# A nanobody against a helical patch of a CARD domain

A phenylalanine on a helix, with acidic residues on either side, was the most distinctive feature of this binding site. It belonged to a CARD domain-containing protein from placental mammals (Eutheria), and the binder was a nanobody (VHH). The structures and all effects on binding were computed by a predictive model rather than measured.

Target sequence: TDKVLLEKRKLFIQAVNEGTINGLLDELLERKVLSREEMQIIIHQNPTDMKKARALIDSVVPKGHRACQICISYICDADAFLAEKIGLS

Starting nanobody: EVQLVESGGGLVQPGRSLTLSCAASGFAVEENHMGWYRQAPGKQRELVAAIRGRYINLADSVKGRFTISRDNAKNSIYLQMNSLRPEDTALYYCARRVRRYTGDLKLYWGQGTQVTVSS

In silico complex, binder last:
Amino acid sequence: TDKVLLEKRKLFIQAVNEGTINGLLDELLERKVLSREEMQIIIHQNPTDMKKARALIDSVVPKGHRACQICISYICDADAFLAEKIGLS
Amino acid sequence: EVQLVESGGGLVQPGRSLTLSCAASGFAVEENHMGWYRQAPGKQRELVAAIRGRYINLADSVKGRFTISRDNAKNSIYLQMNSLRPEDTALYYCARRVRRYTGDLKLYWGQGTQVTVSS
Repeated sequence: TDKVLLEKRKLFIQAVNEGTINGLLDELLERKVLSREEMQIIIHQNPTDMKKARALIDSVVPKGHRACQICISYICDADAFLAEKIGLS
Repeated sequence: EVQLVESGGGLVQPGRSLTLSCAASGFAVEENHMGWYRQAPGKQRELVAAIRGRYINLADSVKGRFTISRDNAKNSIYLQMNSLRPEDTALYYCARRVRRYTGDLKLYWGQGTQVTVSS
């Protein structure tokens, strides 16, 4: 699953919208994939949606299979069109 | 065994409404990713609406006109199509969207129901 998310990195960054980014950040914080500090860094040090998406996915991929699966599952559940566009669903 | 049976299609005039129904058996719609897809002649199949738990997604081209809903007691999903336009003419498929352990999407389809919007 981490390999799958890494393969889709570019497409994710290009296609994701602000609503899905915010929903992902909330989900990843709730599921303890990201710390509050990590979330604040992603939000405050990345001024554009593309930069936030890049920082988000680059934070999740190295955290392993469970973290990546949580990310993938949220995308598939909450943003079916993004999931189809990037080949996750 | 798993079955999806679409119904409710037909010939309607522009501006009118139709409700499509999809009765499922062999699995619970409540526990699954479900969607409506459509395929116009000569075009690729496209996702129109999806429902999973409380999440609902609609294609931009149908937002404000179509809604998707689920009836768990009847194990069915519905597509309410209002303000129909000629470009909505297509074969509409109900689909169960299953994500495989490999990351691939597996789609299980019904036979489809034809919607034709014409004067």

Residues are numbered sequentially along each chain, not by an antibody convention. In the starting complex, the target's phenylalanine, F81, lay against the nanobody's framework residue L47 and CDR2 residues N57 and A59. On one side, target D77 met H33 of CDR1 and R52 and Y55 of CDR2. On the other, target E84 met framework Y37 and R97 of CDR3.

Each design carried one or two replacements in the nanobody and was compared with the baseline, the best design up to that point.

## The helical face from D77 to E84

The first design carried Y55→T in CDR2, where the tyrosine had rested against target Y74, D77 and A78. It scored far below the baseline, and the nanobody could not be placed reliably on the target. A short, branched threonine probably could not cover the surface that the ring had spanned.

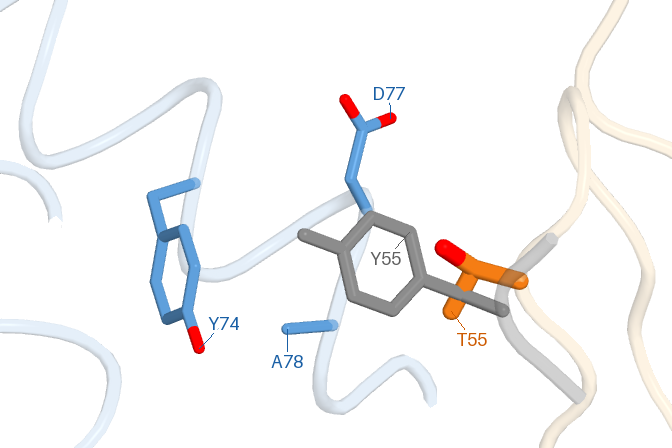
Y55→T beside target Y74, D77 and A78, with the old side chain in gray, the new one in orange and the target's residues in blue. Here and below, any dashes link polar atoms that lie close in one sampled model; the discussion ignores those that don't recur across predictions.

R97→I and R99→Y were made together in CDR3. R97 had formed a salt bridge with target E84, while R99 had only grazed target Q69, I72, C76 and L88. The design ranked about level with the baseline and was not kept. I97 found no steady partner, and Y99 lay against target C76 and A83. A loss at one position may have offset a gain at the other, or both effects may have been small.

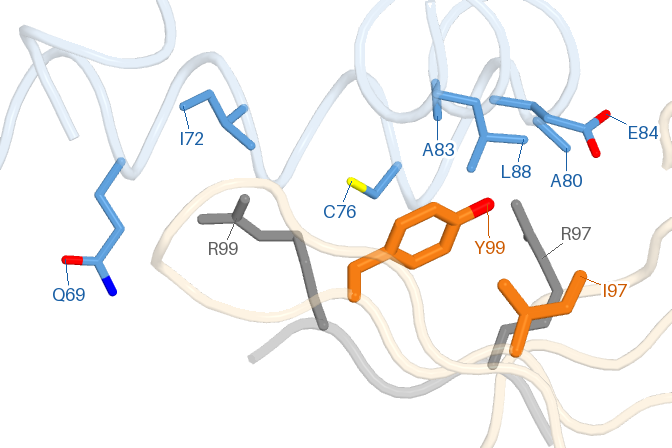
R97→I and R99→Y among target residues including C76, A83 and E84.

A59→L enlarged a CDR2 side chain that touched target F81. This replacement was predicted to strengthen binding, and the design became the baseline. Leucine contacted the same ring and gained no new partner. Its larger nonpolar surface may have fitted the phenylalanine more closely in this version of the complex.

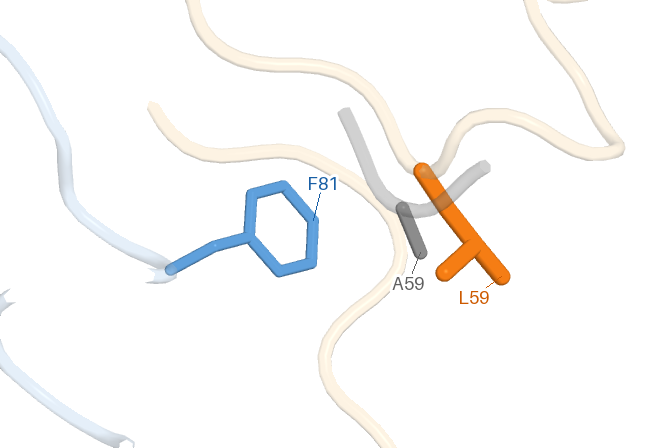
A59→L next to target F81.

L59→W then put an indole ring in place of the leucine on target F81. The design ranked far worse and gave no dependable binding arrangement, so leucine stayed. Tryptophan was probably too bulky for a spot where the nanobody's L47 and N57 also approached the phenylalanine.

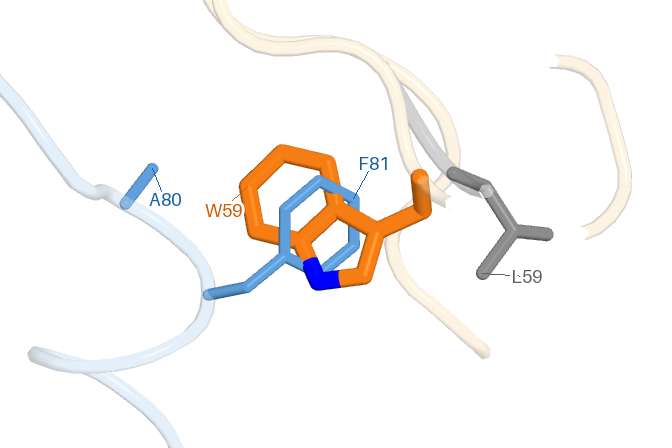
L59→W near target A80 and F81, with the variant laid onto the earlier design's pose.

N57→Q lengthened a CDR2 side chain by one methylene group. The asparagine had hydrogen-bonded to the backbone of target A78 and A80 and nestled against D79, A80 and F81. The replacement was predicted to destabilize the complex greatly, leaving the nanobody's position uncertain. Backbone groups have little freedom to follow a moving partner, so the same amide on a longer stem probably missed them.

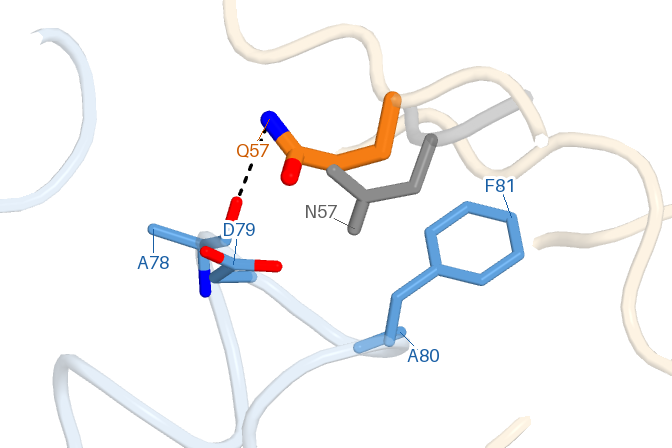
N57→Q beside target A78, D79, A80 and F81.

Another design combined R52→G in CDR2 with R97→S in CDR3. R52 had lain against target D77 and formed a salt bridge with it. In this baseline, R97 had touched target A80 and hydrogen-bonded to its backbone. The pair scored far below the baseline, with no trustworthy model of the complex. Losing two positive charges opposite an acidic surface was a plausible cause, although the share of each replacement could not be separated.

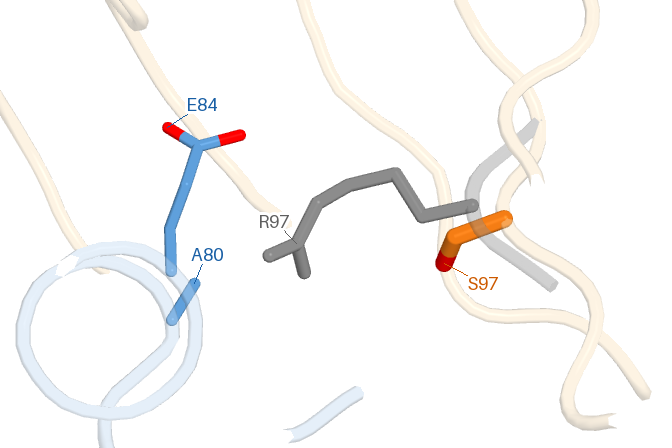
R97→S near target A80 and E84, with the variant laid onto the earlier design's pose.

Y55→L substituted an aliphatic side chain for the ring that contacted target Y74, D77 and A78. It was expected to reduce affinity sharply, and no reliable contacts could be assigned. Leucine is larger and more hydrophobic than threonine, so nonpolar character alone seemed insufficient here.

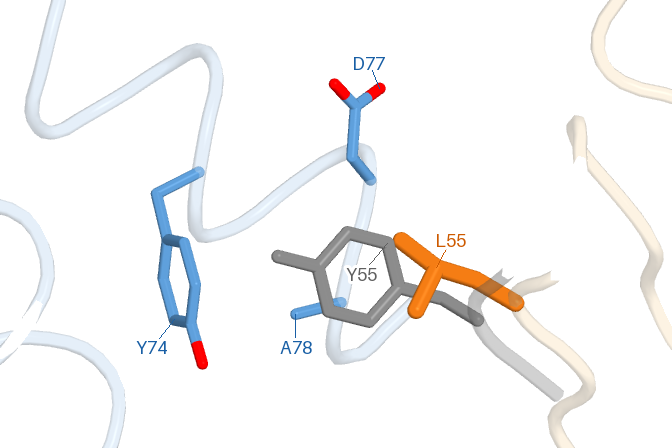
Y55→L facing target Y74, D77 and A78.

Y55→T was tested again, now alongside L59, removing the same ring from target Y74, D77 and A78. It ranked far worse than the baseline, and its placement was again unresolved. Leucine at position 59 evidently could not make up for the missing tyrosine.

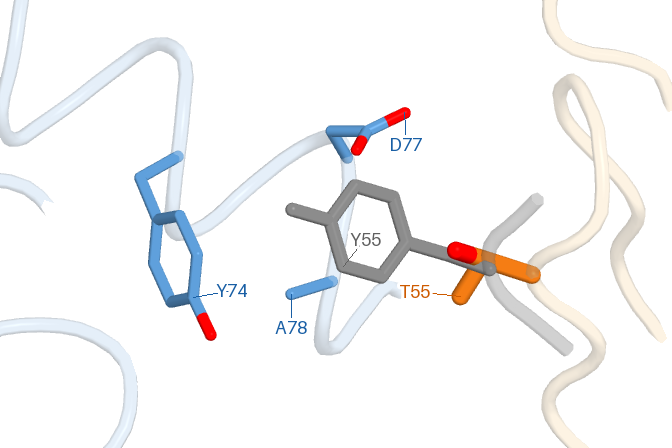
Y55→T with target Y74, D77 and A78.

## CDR3 at the target's termini, CDR2 on the helices

G103→Y added a large side chain to CDR3, where glycine had only brushed target L88 and S89 in the C-terminal loop. The design scored above the baseline and replaced it. Y103 reached target V4 on the N-terminal helix, and this added nonpolar contact probably accounted for the gain.

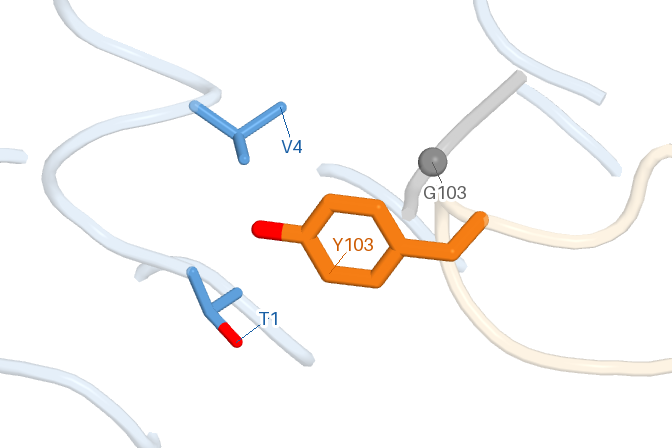
G103→Y near target T1 and V4.

On that baseline, Y55→M exchanged the tyrosine lying across target Y74, D77 and A78 for a long, flexible side chain. It was predicted to weaken binding severely, and no convincing complex emerged. Methionine offered reach but neither a flat ring nor a hydroxyl, which suggested that the site favored tyrosine's particular shape or chemistry.

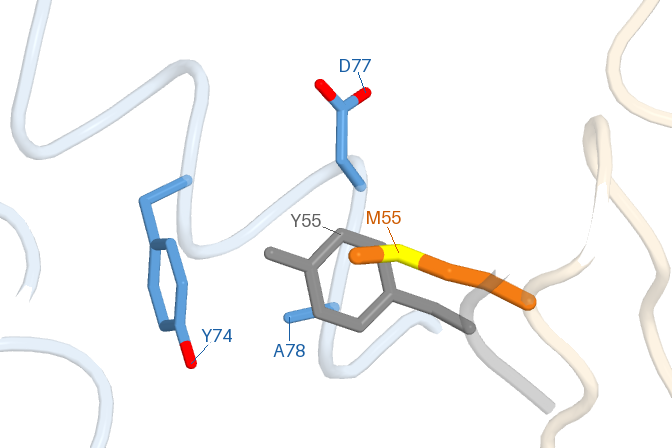
Y55→M opposite target Y74, D77 and A78.

R99→L and Y103→T changed CDR3 at two points. R99 had held no steady contact, whereas Y103 had leaned on target V4. Together the replacements were predicted to stabilize the complex, and both were carried forward.

The nanobody shifted on the target. L99 settled against target C76, T103 had no lasting partner, and the nanobody's Y101 took over the contact with target V4. R100 gained a hydrogen bond from its backbone to that of target L88, and L47 reached target E84, while H33 lost a hydrogen bond to the backbone of target C76. Leucine suits the largely nonpolar surface of a cysteine, but the benefit may have come from the wider rearrangement, and neither replacement could be credited alone.

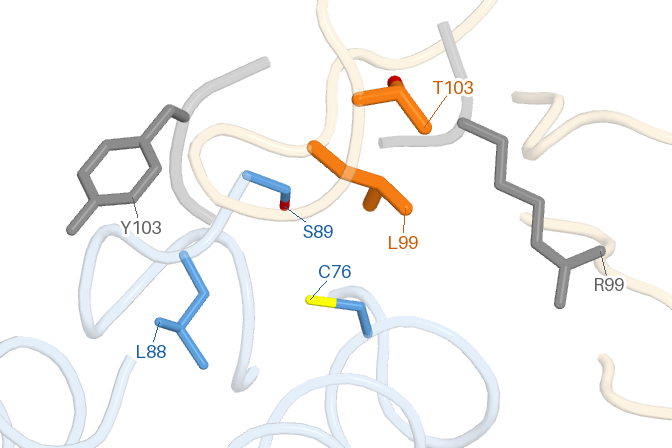
R99→L and Y103→T with target C76, L88 and S89, the old binder laid onto the new pose.

L58→Y altered a CDR2 residue that made only glancing contact with target F81. The design scored about the same as the baseline, which was retained. Tyrosine likewise only skimmed the ring, so this side chain probably contributed little despite lying between two interface residues.

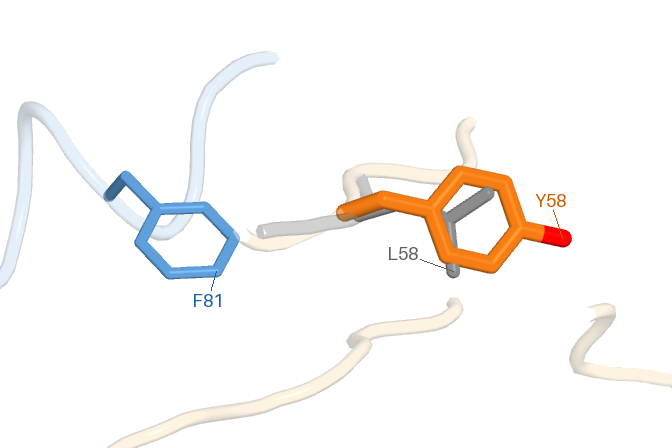
L58→Y near target F81.

D104→Y replaced a CDR3 aspartate that had no consistent contact with the target. The design ranked worse. Y104 made only marginal contact with target L88, while the neighboring L105 formed a backbone hydrogen bond with L88 and touched target S89. Meanwhile, R97 lost its hydrogen bond to target S89, R100 its backbone bond to target L88, and Y101 its contact with target V4. The aspartate may therefore have mattered indirectly, by favoring a loop shape that positioned other residues well.

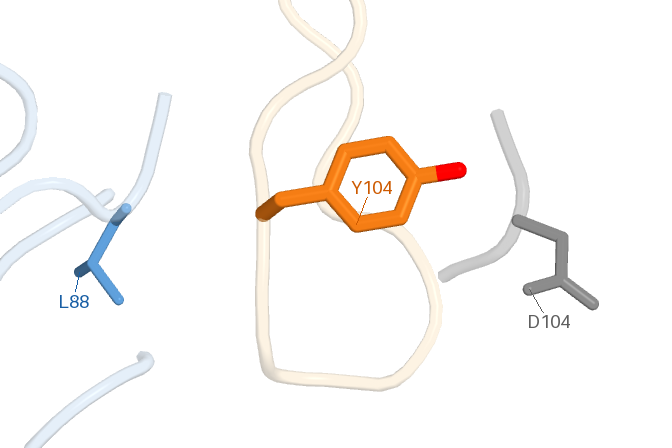
D104→Y near target L88, with the old binder laid onto the new pose.

L58→Y and D104→Y were then combined, changing both the leucine at the fringe of target F81 and the aspartate without a steady partner. The combination was expected to reduce affinity. Y58 and Y104 scarcely reached target F81 and L88, respectively. L105 again took the backbone bond to target L88 from R100, and the same R97 and Y101 contacts disappeared. Given the two single designs, the replacement at position 104 was the likely cause.

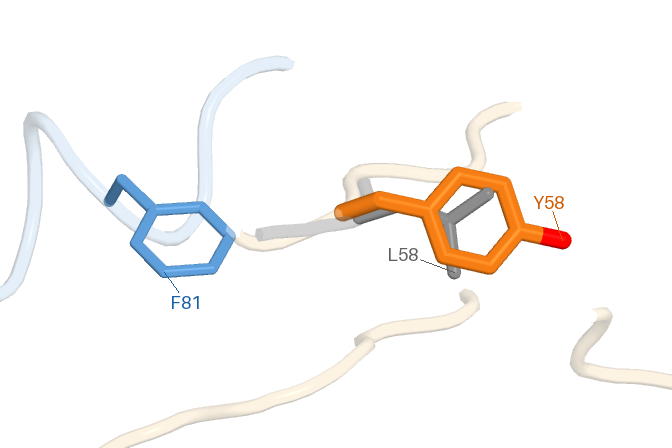
L58→Y shown with target F81.

## The contacts around D77, F81 and C76

R52→H and L59→I changed the CDR2 residues that formed the salt bridge to target D77 and rested on target F81. The design scored far below the baseline. Both partners were still engaged, with H52 hydrogen-bonding to D77 and I59 touching F81. Histidine is shorter than arginine and mostly uncharged, so it probably complemented the aspartate less well, although isoleucine's different branching could also have contributed.

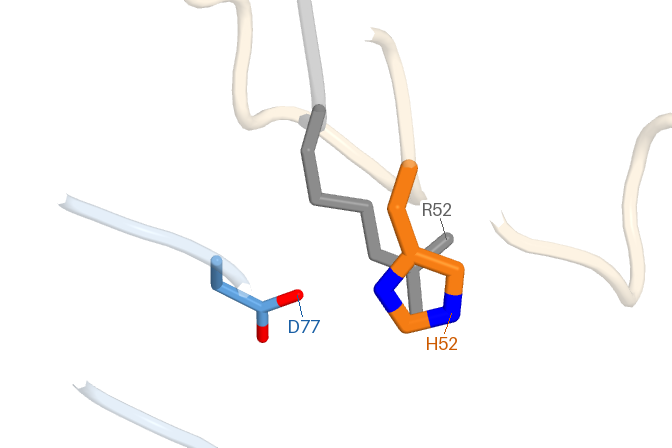
R52→H beside target D77.

Y55→R was paired with R97→E. Y55 had covered target D77 and A78. R97 had touched target A80, hydrogen-bonded to its backbone and to S89, and formed a salt bridge with E84. The pair was predicted to destabilize the complex severely, and the binding geometry could not be established. Glutamate may have been repelled by target E84, but the earlier designs suggested that losing Y55 could have been enough by itself.

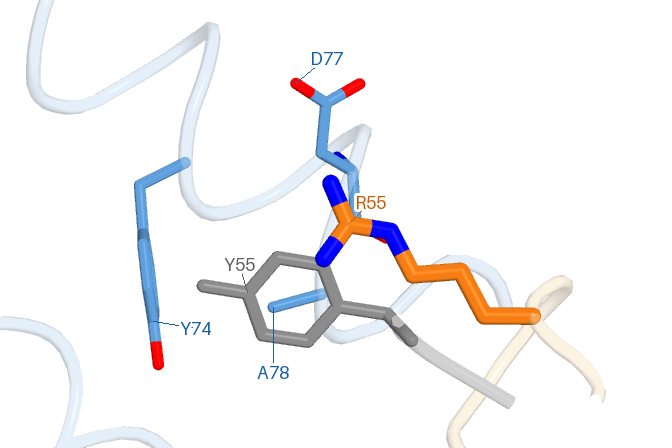
Y55→R near target Y74, D77 and A78.

L59→A returned the leucine on target F81 to the starting alanine. Predicted binding was essentially unchanged, and the baseline kept leucine. Alanine still touched the ring. Leucine's earlier advantage thus seemed to depend on the rest of the interface, which had since shifted, although the contacts did not show why.

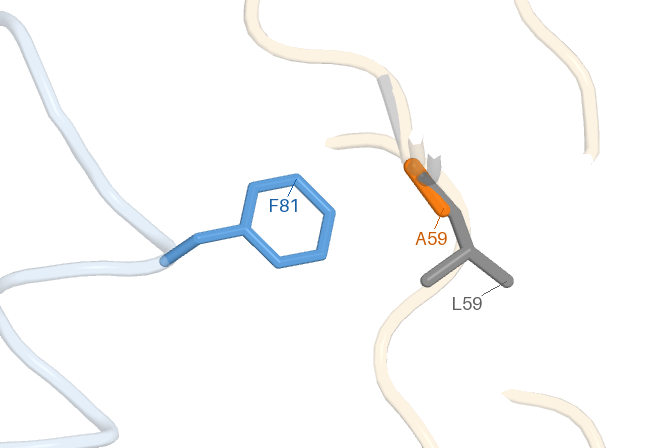
L59→A next to target F81.

L59→Y and L99→Y placed aromatic rings where leucines had met target F81 and C76. The design ranked far worse than the baseline. Y59 remained on F81, and Y99 contacted target C76, L88 and S89. The nanobody's D104 gained a backbone hydrogen bond with target S89, and L105 reached target E84 and S89. However, R97 and R100 lost their hydrogen bonds to the target's C-terminal loop, and Y101 left target V4. Crowding at position 59 would agree with the tryptophan result, but the rearranged CDR3 could also have been responsible.

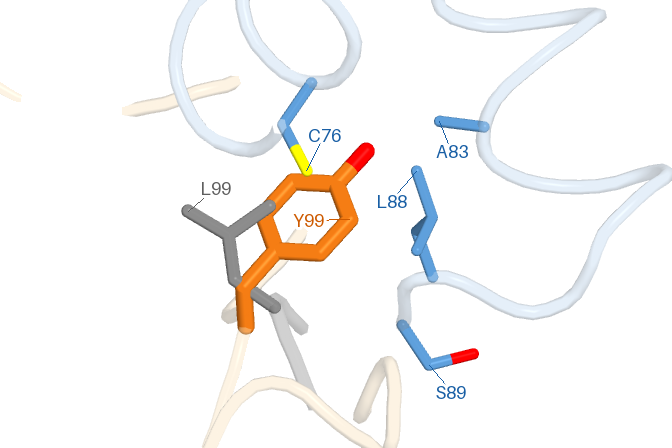
L99→Y among target C76, A83, L88 and S89.

## The interface as a whole

The best design was the baseline established by R99→L and Y103→T. It differed from the start by A59→L, R99→L and G103→T, ranked far better than the starting nanobody, and had a confidently predicted interface.

Final nanobody: EVQLVESGGGLVQPGRSLTLSCAASGFAVEENHMGWYRQAPGKQRELVAAIRGRYINLLDSVKGRFTISRDNAKNSIYLQMNSLRPEDTALYYCARRVLRYTTDLKLYWGQGTQVTVSS

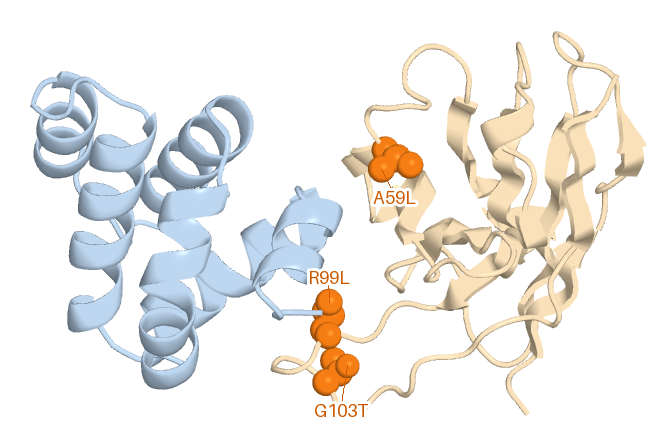
The whole final complex, with the target in pale blue, the nanobody in pale orange and the side chains that differ from the start as orange spheres.

The predictions favored a closely fitted CDR2, with tyrosine at position 55 over target D77 and A78, and asparagine at 57 against the backbone of target A78 and A80. Arginine at 52 appeared to suit target D77, although it was only changed in paired designs. Position 59 accepted alanine or leucine against target F81. The nanobody's H33, Y37 and L47 completed this face but were never varied.

In CDR3, the favored arrangement had arginine at 97 near target A80, E84 and S89, leucine at 99 on target C76, the backbone of R100 paired with target L88, and Y101 on target V4. The predictions argued against replacing Y55, lengthening N57, putting a large aromatic ring at 59, or removing both arginines that faced the acidic residues. They also favored aspartate over tyrosine at 104, where a residue with no steady target contact appeared to shape the loop that made them.